# Antibody Fv design against a Psychrosphaera LprI family protein

The target was a Psychrosphaera protein of the lysozyme inhibitor LprI family, possibly a single domain of it. Its site was a largely helical surface, mixing charged and hydrophobic side chains, together with the adjoining C-terminal tail. All structures and binding outcomes here were computed rather than measured, and may be mistaken.

Target sequence: MLNKKFLLVYLLLFVSEGLLANKIDAEYVDRFGVPEVNVCKTKFDDKVNYSACLDTVHTSKVRELEIWQKNIVFKLQEVAEINGRRDAITLFKSTSKEFEQFKNKNCKWQYLSMLPDASIAANMSKECHIYMTIQRTNELKQLSQFEFF

Starting Fv: VH: DVQLQESGPSLVKPSQTLSLTCSVTGDSVKNNAWSWIRKFPGNRLEYMGYVFDDGLPYYNPSLKSRISITRDTSKNQYYLDLNSVTTEDTATYYCANKSGKYWGQGTLVTVSA VL: DIVLTQSPATLSVTPGNSVSLSCRASQSVYRSLHWYQQKSHESPRLLIKYASYRLSGIPSRFRGRGRGTRFRLSINSVETEDFGMYFCQQRLDLLTTFGGGTKLEIK

Predicted complex (target, then binder):
């Protein structure tokens, strides 16, 4: 049935389709417009490297959020020496834990809504995690500017 | 009562690593956030960095490529490592808690060939 | 970085008189400004945190006030033990910074 020319053409088409399946659609954009995510899109046109770039951005943004959370806890500890309200510290730490739970669920329903296209769903979920982490960090920066007593 | 004491060399050669130890007595190093601060000739103070009560560090961006602050909870100590020093790193080095309530006595470190 | 400018650089006073030291921030630090004293051959000593809260054991002649970009430390009836350097510090940013200091000296 297949001769060497037909088999070669078939193999070339199969390899070509595999290479295109690994590329990001040129029209794809991050729904949230995050600058660091846009940098990943401009640096990489393949799904694997784009996804790895998103992981690097997310890790960096999580580290920044952790620093700001610790800074708020430190400020609340100093205030507690004045007003005795250590329950504010406990409640703030609880909101940090609840934020992670909310972020996970909020990005998960978006992931599920994009199935069965798992690669698009995964990238959109990572973009959601990055965006929410940045937004929470900005909120904590703003709150840290207020007087707590 | 909480007491802090710096220890380490008073003389370091250029390009070497400056390593200092802060020994904490009167409380656990896990119960505070701890910092290193230096005072240059001419009375200018510089905040070098700190570690939170769980060991998460934050460093002055001007030192970020050269500085490390770590701790050993079993010895109740925390440490400063400053790499690739120059004569401009000559200063009195203080350990202190992040709130500024507790300070060591300070140790003069001279960077000279 | 948030820059703190202290003035005057040196302040000469006869014991018993009152003085006021100034610290100005390059941007609002709200009330996140703190005052230290450093006498010769001593470590810095925190006097006032959050602009106006005097720490336990600090004499009541020390008063802090201000918010935003302008802050003052007042010392009523200066005593001989008060002479030395005074620094302001901001803690709004993750990188805390100090002012250049005011030297309080005997006239």
């Amino acid at each position: 049935m297949l001769n060497k020319k037909f088999l070669l053409v078939y193999l070339l088409l199969f390899v070509s389709e595999g290479l295109l399946a690994n590329k990001i659609d040129a029209e794809y954009v991050d729904r949230f417009g995050v600058p660091e995510v846009n940098v990943c899109k401009t640096k990489f046109d393949d799904k694997v490297n784009y996804s790895a770039c998103l992981d690097t951005v997310h890790t960096s943004k999580v580290r920044e959020l952790e620093i700001w959370q610790k800074n708020i806890v430190f400020k609340l500890q100093e205030v507690a020496e004045i007003n005795g309200r250590r329950d504010a510290i406990t409640l703030f730490k609880s909101t940090s834990k609840e934020f992670e739970q909310f972020k996970n669920k909020n990005c998960k329903w978006q992931y599920l809504s994009m199935l069965p296209d798992a690669s698009i769903a995964a990238n959109m979920s990572k973009e959601c995690h990055i965006y929410m982490t940045i937004q929470r960090t900005n909120e904590l920066k703003q709150l840290s500017q207020f007087e707590f007593f | 009562d909480v007491q802090l004491q710096e220890s380490g060399p008073s003389l370091v050669k250029p390009s070497q690593t400056l390593s200092l130890t802060c020994s904490v007595t009167g409380d656990s190093v896990k119960n505070n956030a701890w910092s290193w601060i230096r005072k240059f000739p001419g009375n200018r103070l510089e905040y070098m960095g700190y570690v939170f009560d769980d060991g998460l560090p934050y460093y002055n961006p001007s030192l970020k490529s050269r500085i490390s602050i770590t701790r050993d909870t079993s010895k109740n100590q925390y440490y400063l490592d400053l790499n690739s020093v120059t004569t401009e790193d000559t200063a009195t080095y203080y350990c202190a808690n992040k709130s500024g309530k507790y300070w060591g006595q300070g140790t003069l470190v001279t960077v000279s060939a | 970085d948030i820059v703190l400018t202290q003035s005057p650089a040196t302040l000469s006073v006869t014991p018993g008189n009152s003085v006021s030291l100034s610290c100005r921030a390059s941007q609002s630090v709200y009330r996140s400004l703190h005052w230290y004293q450093q006498k010769s051959h001593e470590s810095p000593r925190l006097l006032i945190k959050y602009a106006s809260y005097r720490l336990s054991g600090i004499p009541s002649r020390f008063r802090g006030r201000g918010r935003g970009t302008r802050f003052r430390l007042s010392i009523n009836s200066v005593e001989t033990e008060d002479f030395g350097m005074y620094f302001c510090q901001q803690r709004l940013d993750l990188l805390t910074t100090f002012g250049g200091g005011t030297k309080l000296e005997i006239k």

The prefixes H: and L: mark the antibody's heavy and light chains, each numbered sequentially rather than by an antibody scheme. Residues without a prefix belong to the target. Each candidate was compared with the parent sequence, the best design up to that point.

Candidate 1. Under H:F52I + L:Y30G, the predicted affinity fell sharply. In the parent, H:Phe52 of CDR-H2 lay against Lys70 and Asn71, and L:Tyr30 of CDR-L1 rested on Gln145 in the tail. Isoleucine replaced a flat ring with a branched side chain, and glycine removed a side chain altogether. The variant could not be placed reliably on the target. Losing aromatic surface in separate parts of the interface may have been too costly, but the paired mutations could not be judged individually. Neither was kept.

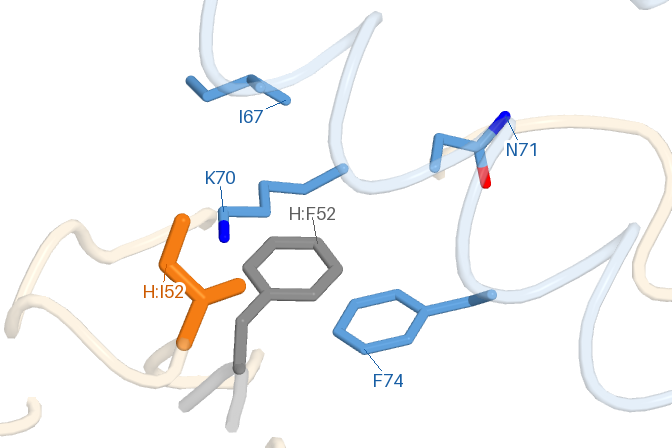
H:F52I near Ile67, Lys70, Asn71 and Phe74, with the old side chain in gray, the new one in orange and target residues in blue. In every panel, a dashed line is a polar contact in that particular model; the description keeps to bonds found in a majority of the models.

Candidate 2. The H:P57W variant, modelled with the target, appeared to be a stronger binder. H:Pro57 in CDR-H2 had made no lasting contact, whereas tryptophan lay against Arg63 and formed a backbone hydrogen bond with it. An indole ring suits arginine's long chain and flat, charged tip, and replacing proline also frees a backbone NH, so either feature may have helped. Elsewhere, H:Lys98 gained a hydrogen bond to Asn71 and L:Tyr50 reached Lys75, while H:Leu56 left Lys70 and L:Leu94 left Asn71. This became the parent sequence.

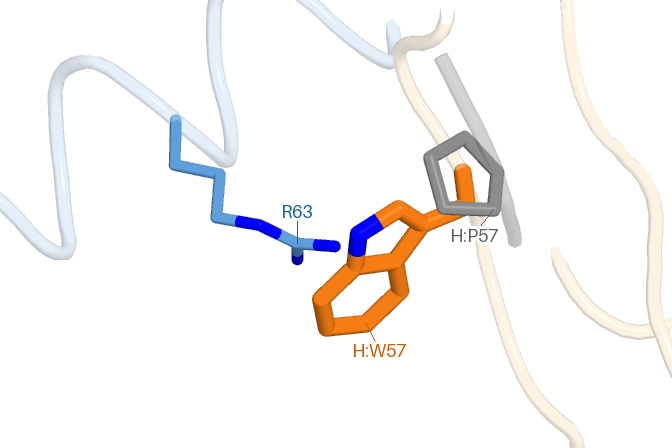
H:P57W beside the target's Arg63.

Candidate 3. Predicted binding by the L:Y30F variant resembled that of the parent. By now L:Tyr30 both touched Gln145 and hydrogen-bonded to it. Phenylalanine kept the ring contact but lost the bond, suggesting that the hydroxyl added little, as often happens where water is an equally good partner. Tyrosine stayed.

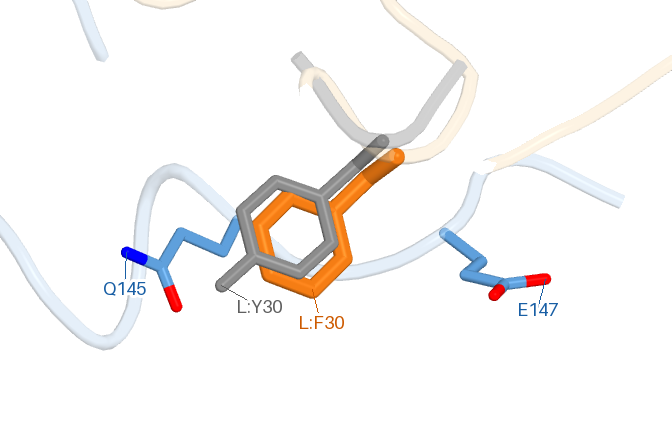
L:Y30F with Gln145 and Glu147 of the target.

Candidate 4. With L:Y53F, the computed affinity hardly moved. L:Tyr53 in CDR-L2 sat against Ile82. Phenylalanine held that contact and also reached Phe149, while H:Tyr50 gained a hydrogen bond to Asn71. A nonpolar ring suits these hydrophobic neighbours, yet the added contacts brought no clear benefit, and the parent was retained.

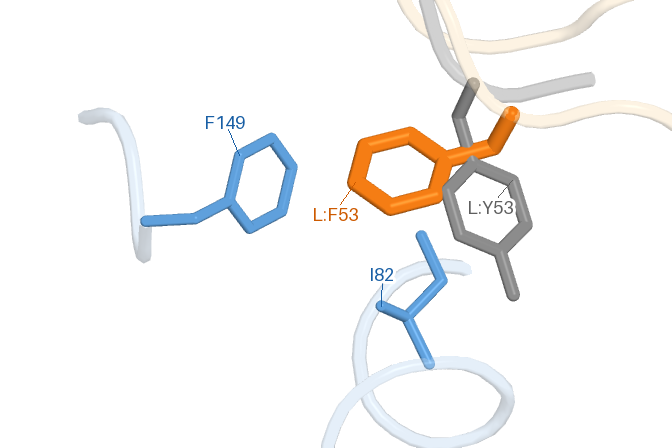
L:Y53F alongside the target's Ile82 and Phe149.

Candidate 5. The H:F52Y + L:L94K variant looked a far weaker binder in the model. H:Phe52 had leaned on Lys70, and L:Leu94 in CDR-L3 had covered Ile67 and Trp68. No dependable binding arrangement emerged for the variant. Lysine would bring a charge onto a hydrophobic patch, and tyrosine's hydroxyl might crowd the helix, so either could have been responsible. Both were discarded.

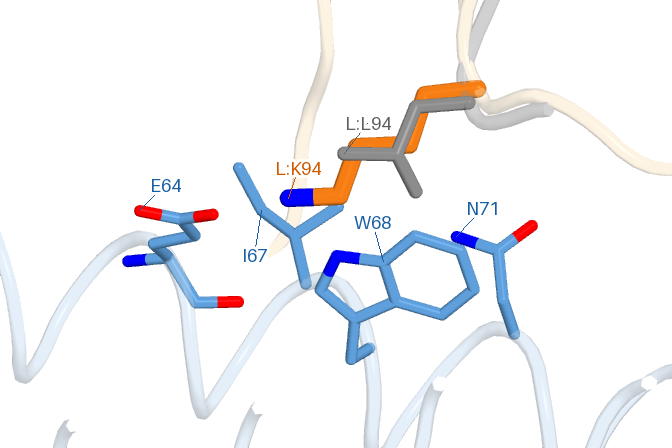
L:L94K, overlaid on the parent's pose, with Glu64, Ile67, Trp68 and Asn71 of the target.

Candidate 6. Predicted binding by the H:K98M + L:T96F variant surpassed that of the parent. H:Lys98 in CDR-H3 had touched Phe74 and hydrogen-bonded to Asn71, and methionine kept only the Phe74 contact. In CDR-L3, L:Thr96 had made no stable contact, while phenylalanine grazed Asn71 and Phe74. L:Leu94 also returned to Asn71, and L:Tyr50 left Lys75. More nonpolar surroundings for Phe74 plausibly outweighed the lost hydrogen bond, though neither mutation was tested alone. Both were carried forward.

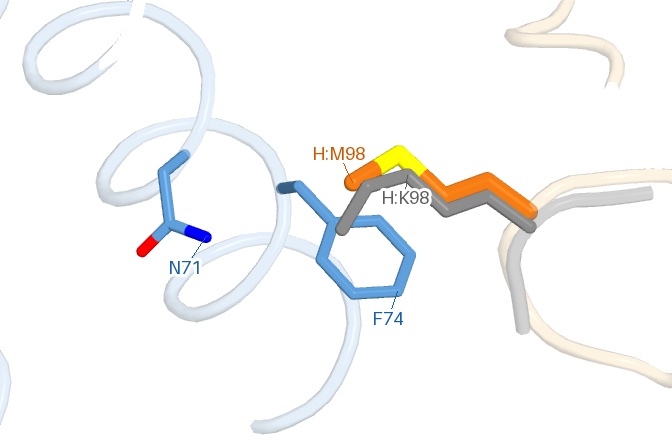
H:K98M next to the target's Asn71 and Phe74.

Candidate 7. Under L:S32D, the predicted affinity rose. L:Ser32 in CDR-L1 had no consistent partner on the target, but aspartate formed a salt bridge with Lys75. Supplying an opposite charge for this lysine was the likeliest source of the gain, and L:Arg91 also settled against Phe74. The variant became the parent sequence.

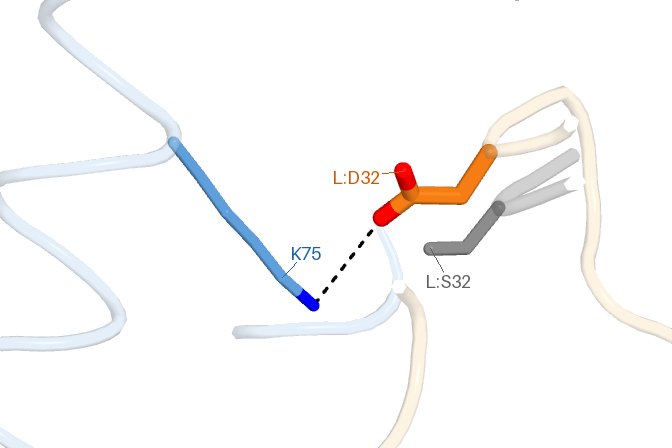
L:S32D with the target's Lys75.

Candidate 8. The L:Y30G variant, modelled in the complex, seemed no different as a binder. Glycine gave up tyrosine's packing and hydrogen bond with Gln145 and only brushed Glu147. Neighbouring L:Arg31 gained a salt bridge to Glu147 and a hydrogen bond to the Phe149 backbone, which may have compensated, while H:Tyr58 lost touch with Ile67. The ring was thus dispensable in this parent. That cast suspicion on H:F52I in candidate 1, although the background had since changed. The mutation was not adopted.

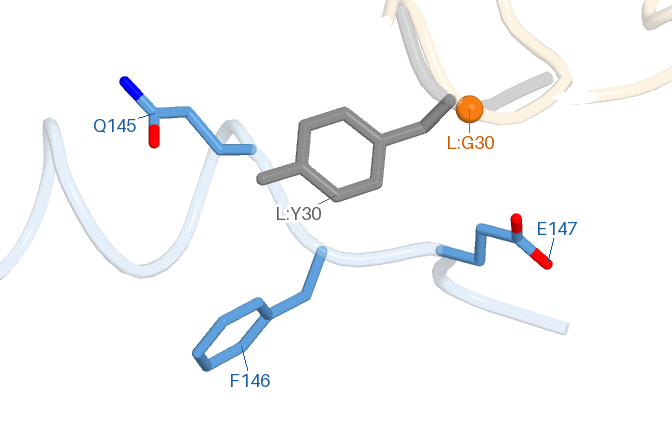
L:Y30G near Gln145, Phe146 and Glu147 of the target.

Candidate 9. Computed binding by the H:V29I variant matched the parent's. Neither valine nor the slightly larger isoleucine engaged the target from this CDR-H1 position, so the extra methylene probably had nothing to contribute. Valine was retained.

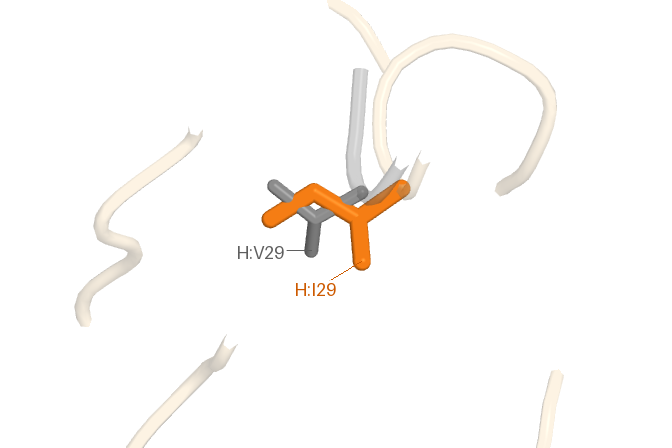
H:V29I, with no target residue near enough to be drawn.

Candidate 10. With L:R54S, the predicted affinity stayed level. This CDR-L2 position made no sustained contact as either arginine or serine. The lost positive charge apparently mattered little without a direct partner, and the parent stood.

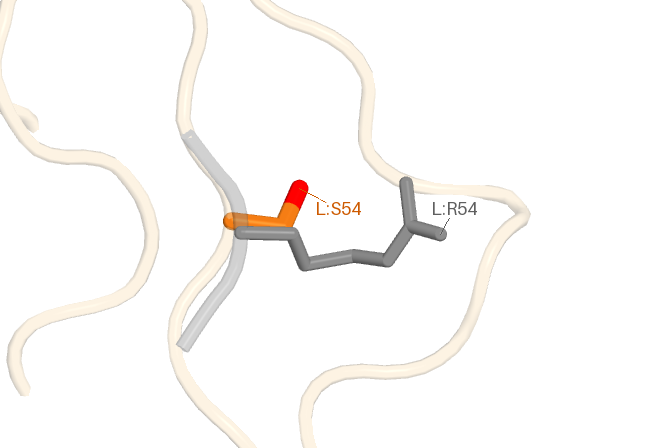
L:R54S, with no target residue within drawing range.

Candidate 11. The modelled L:Y53H variant appeared to bind much as the parent did. Histidine, smaller and more polar than tyrosine, still lay against Ile82. Together with candidate 4, this suggested that various rings could cover that residue about equally well. Tyrosine was kept.

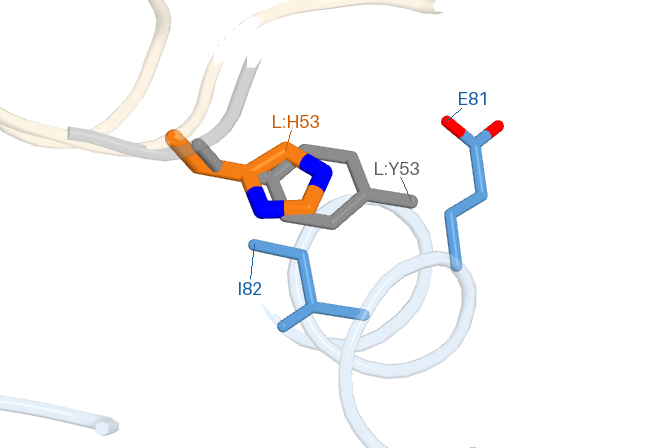
L:Y53H beside the target's Glu81 and Ile82.

Candidate 12. Predicted binding by the H:Y58F variant was on a par with the parent's. H:Tyr58 in CDR-H2 had touched Ile67, whereas phenylalanine made no persistent contact. Ile67 was also covered by H:Leu56 and L:Leu94 in the parent, which may explain why the loss was tolerated. The parent was unchanged.

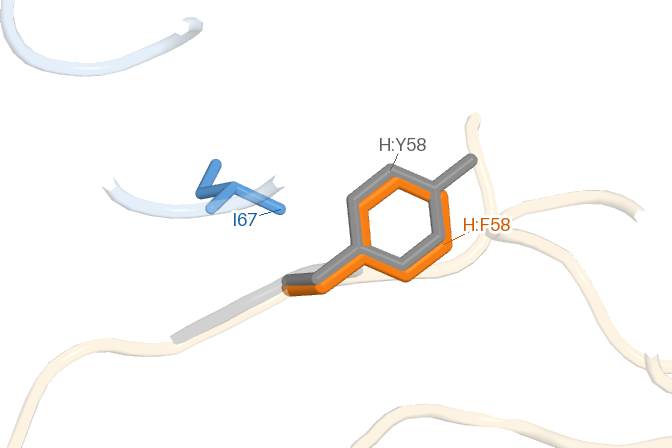
H:Y58F with the target's Ile67.

Candidate 13. Under H:V29I + L:D93G, the computed affinity showed no real shift. H:Ile29 again stayed clear of the target, like the valine it replaced. L:Asp93 in CDR-L3 had lacked a steady partner, and glycine only skimmed Trp68 and Asn71, presumably too lightly to matter. Neither mutation was retained.

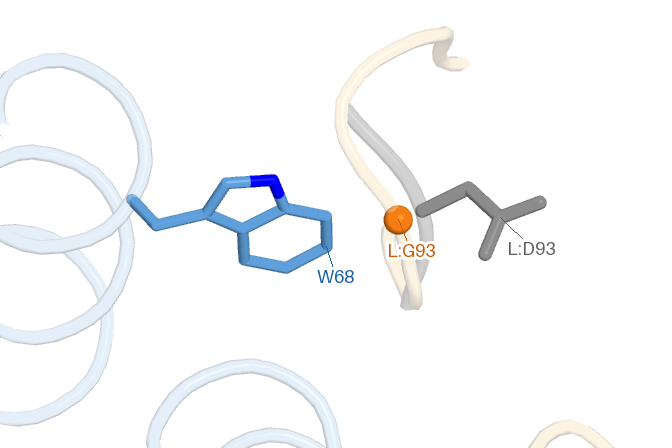
L:D93G near the target's Trp68.

Candidate 14. The L:S52H variant seemed, in the model, an equivalent binder. Neither serine nor the bulkier histidine held a target contact from this CDR-L2 position. L:Arg31 gained a salt bridge to Glu147, as in candidate 8, again without a net predicted gain. Serine stayed.

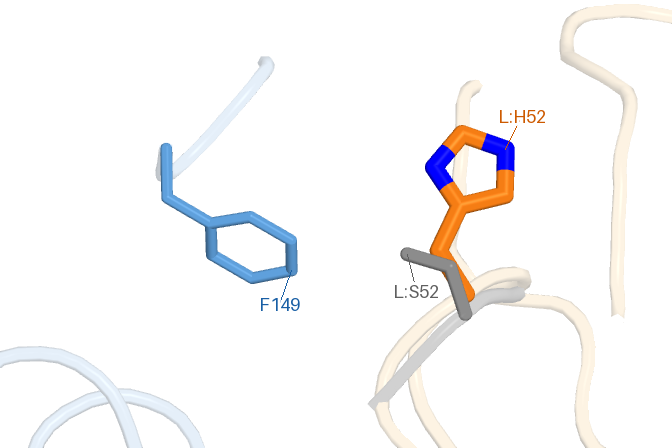
L:S52H with the target's Phe149.

The best design overall was candidate 7, carrying H:P57W + H:K98M + L:S32D + L:T96F. It was predicted to bind far better than the starting Fv, with a confidently modelled interface.

Final Fv: VH: DVQLQESGPSLVKPSQTLSLTCSVTGDSVKNNAWSWIRKFPGNRLEYMGYVFDDGLWYYNPSLKSRISITRDTSKNQYYLDLNSVTTEDTATYYCANMSGKYWGQGTLVTVSA VL: DIVLTQSPATLSVTPGNSVSLSCRASQSVYRDLHWYQQKSHESPRLLIKYASYRLSGIPSRFRGRGRGTRFRLSINSVETEDFGMYFCQQRLDLLFTFGGGTKLEIK

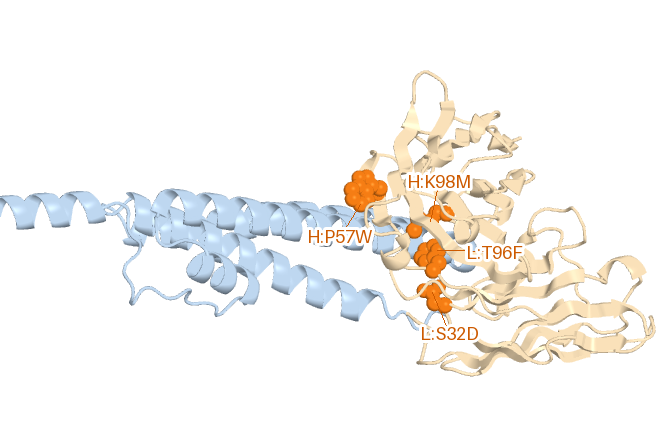
The whole final complex, with the target in pale blue, the antibody in pale orange and side chains differing from the start as orange spheres.

The predictions favored a binder that covered the helix's hydrophobic side chains and paired the charges around them. The gains came with tryptophan at H:57 against Arg63, nonpolar methionine at H:98 and phenylalanine at L:96 jointly around Phe74, and aspartate at L:32 opposite Lys75.

The final model also set H:Asp53 and H:Asp54 against Lys70, L:Arg91 and L:Lys49 against Glu78, L:Lys49 against Glu81, and L:Arg67 against Glu147. L:Tyr50 covered Val79, Ile82, Phe148 and Phe149. These positions were never mutated, so their importance was inferred from contacts alone.

The predictions argued for keeping H:Phe52 on Lys70 and a hydrophobic residue such as L:Leu94 over Ile67 and Trp68. Replacing that phenylalanine or putting a charge on that patch looked best avoided, though the evidence came only from paired mutations. L:30, L:53 and H:58 tolerated the substitutions tried singly, and mutations that stayed out of contact with the target offered no predicted benefit.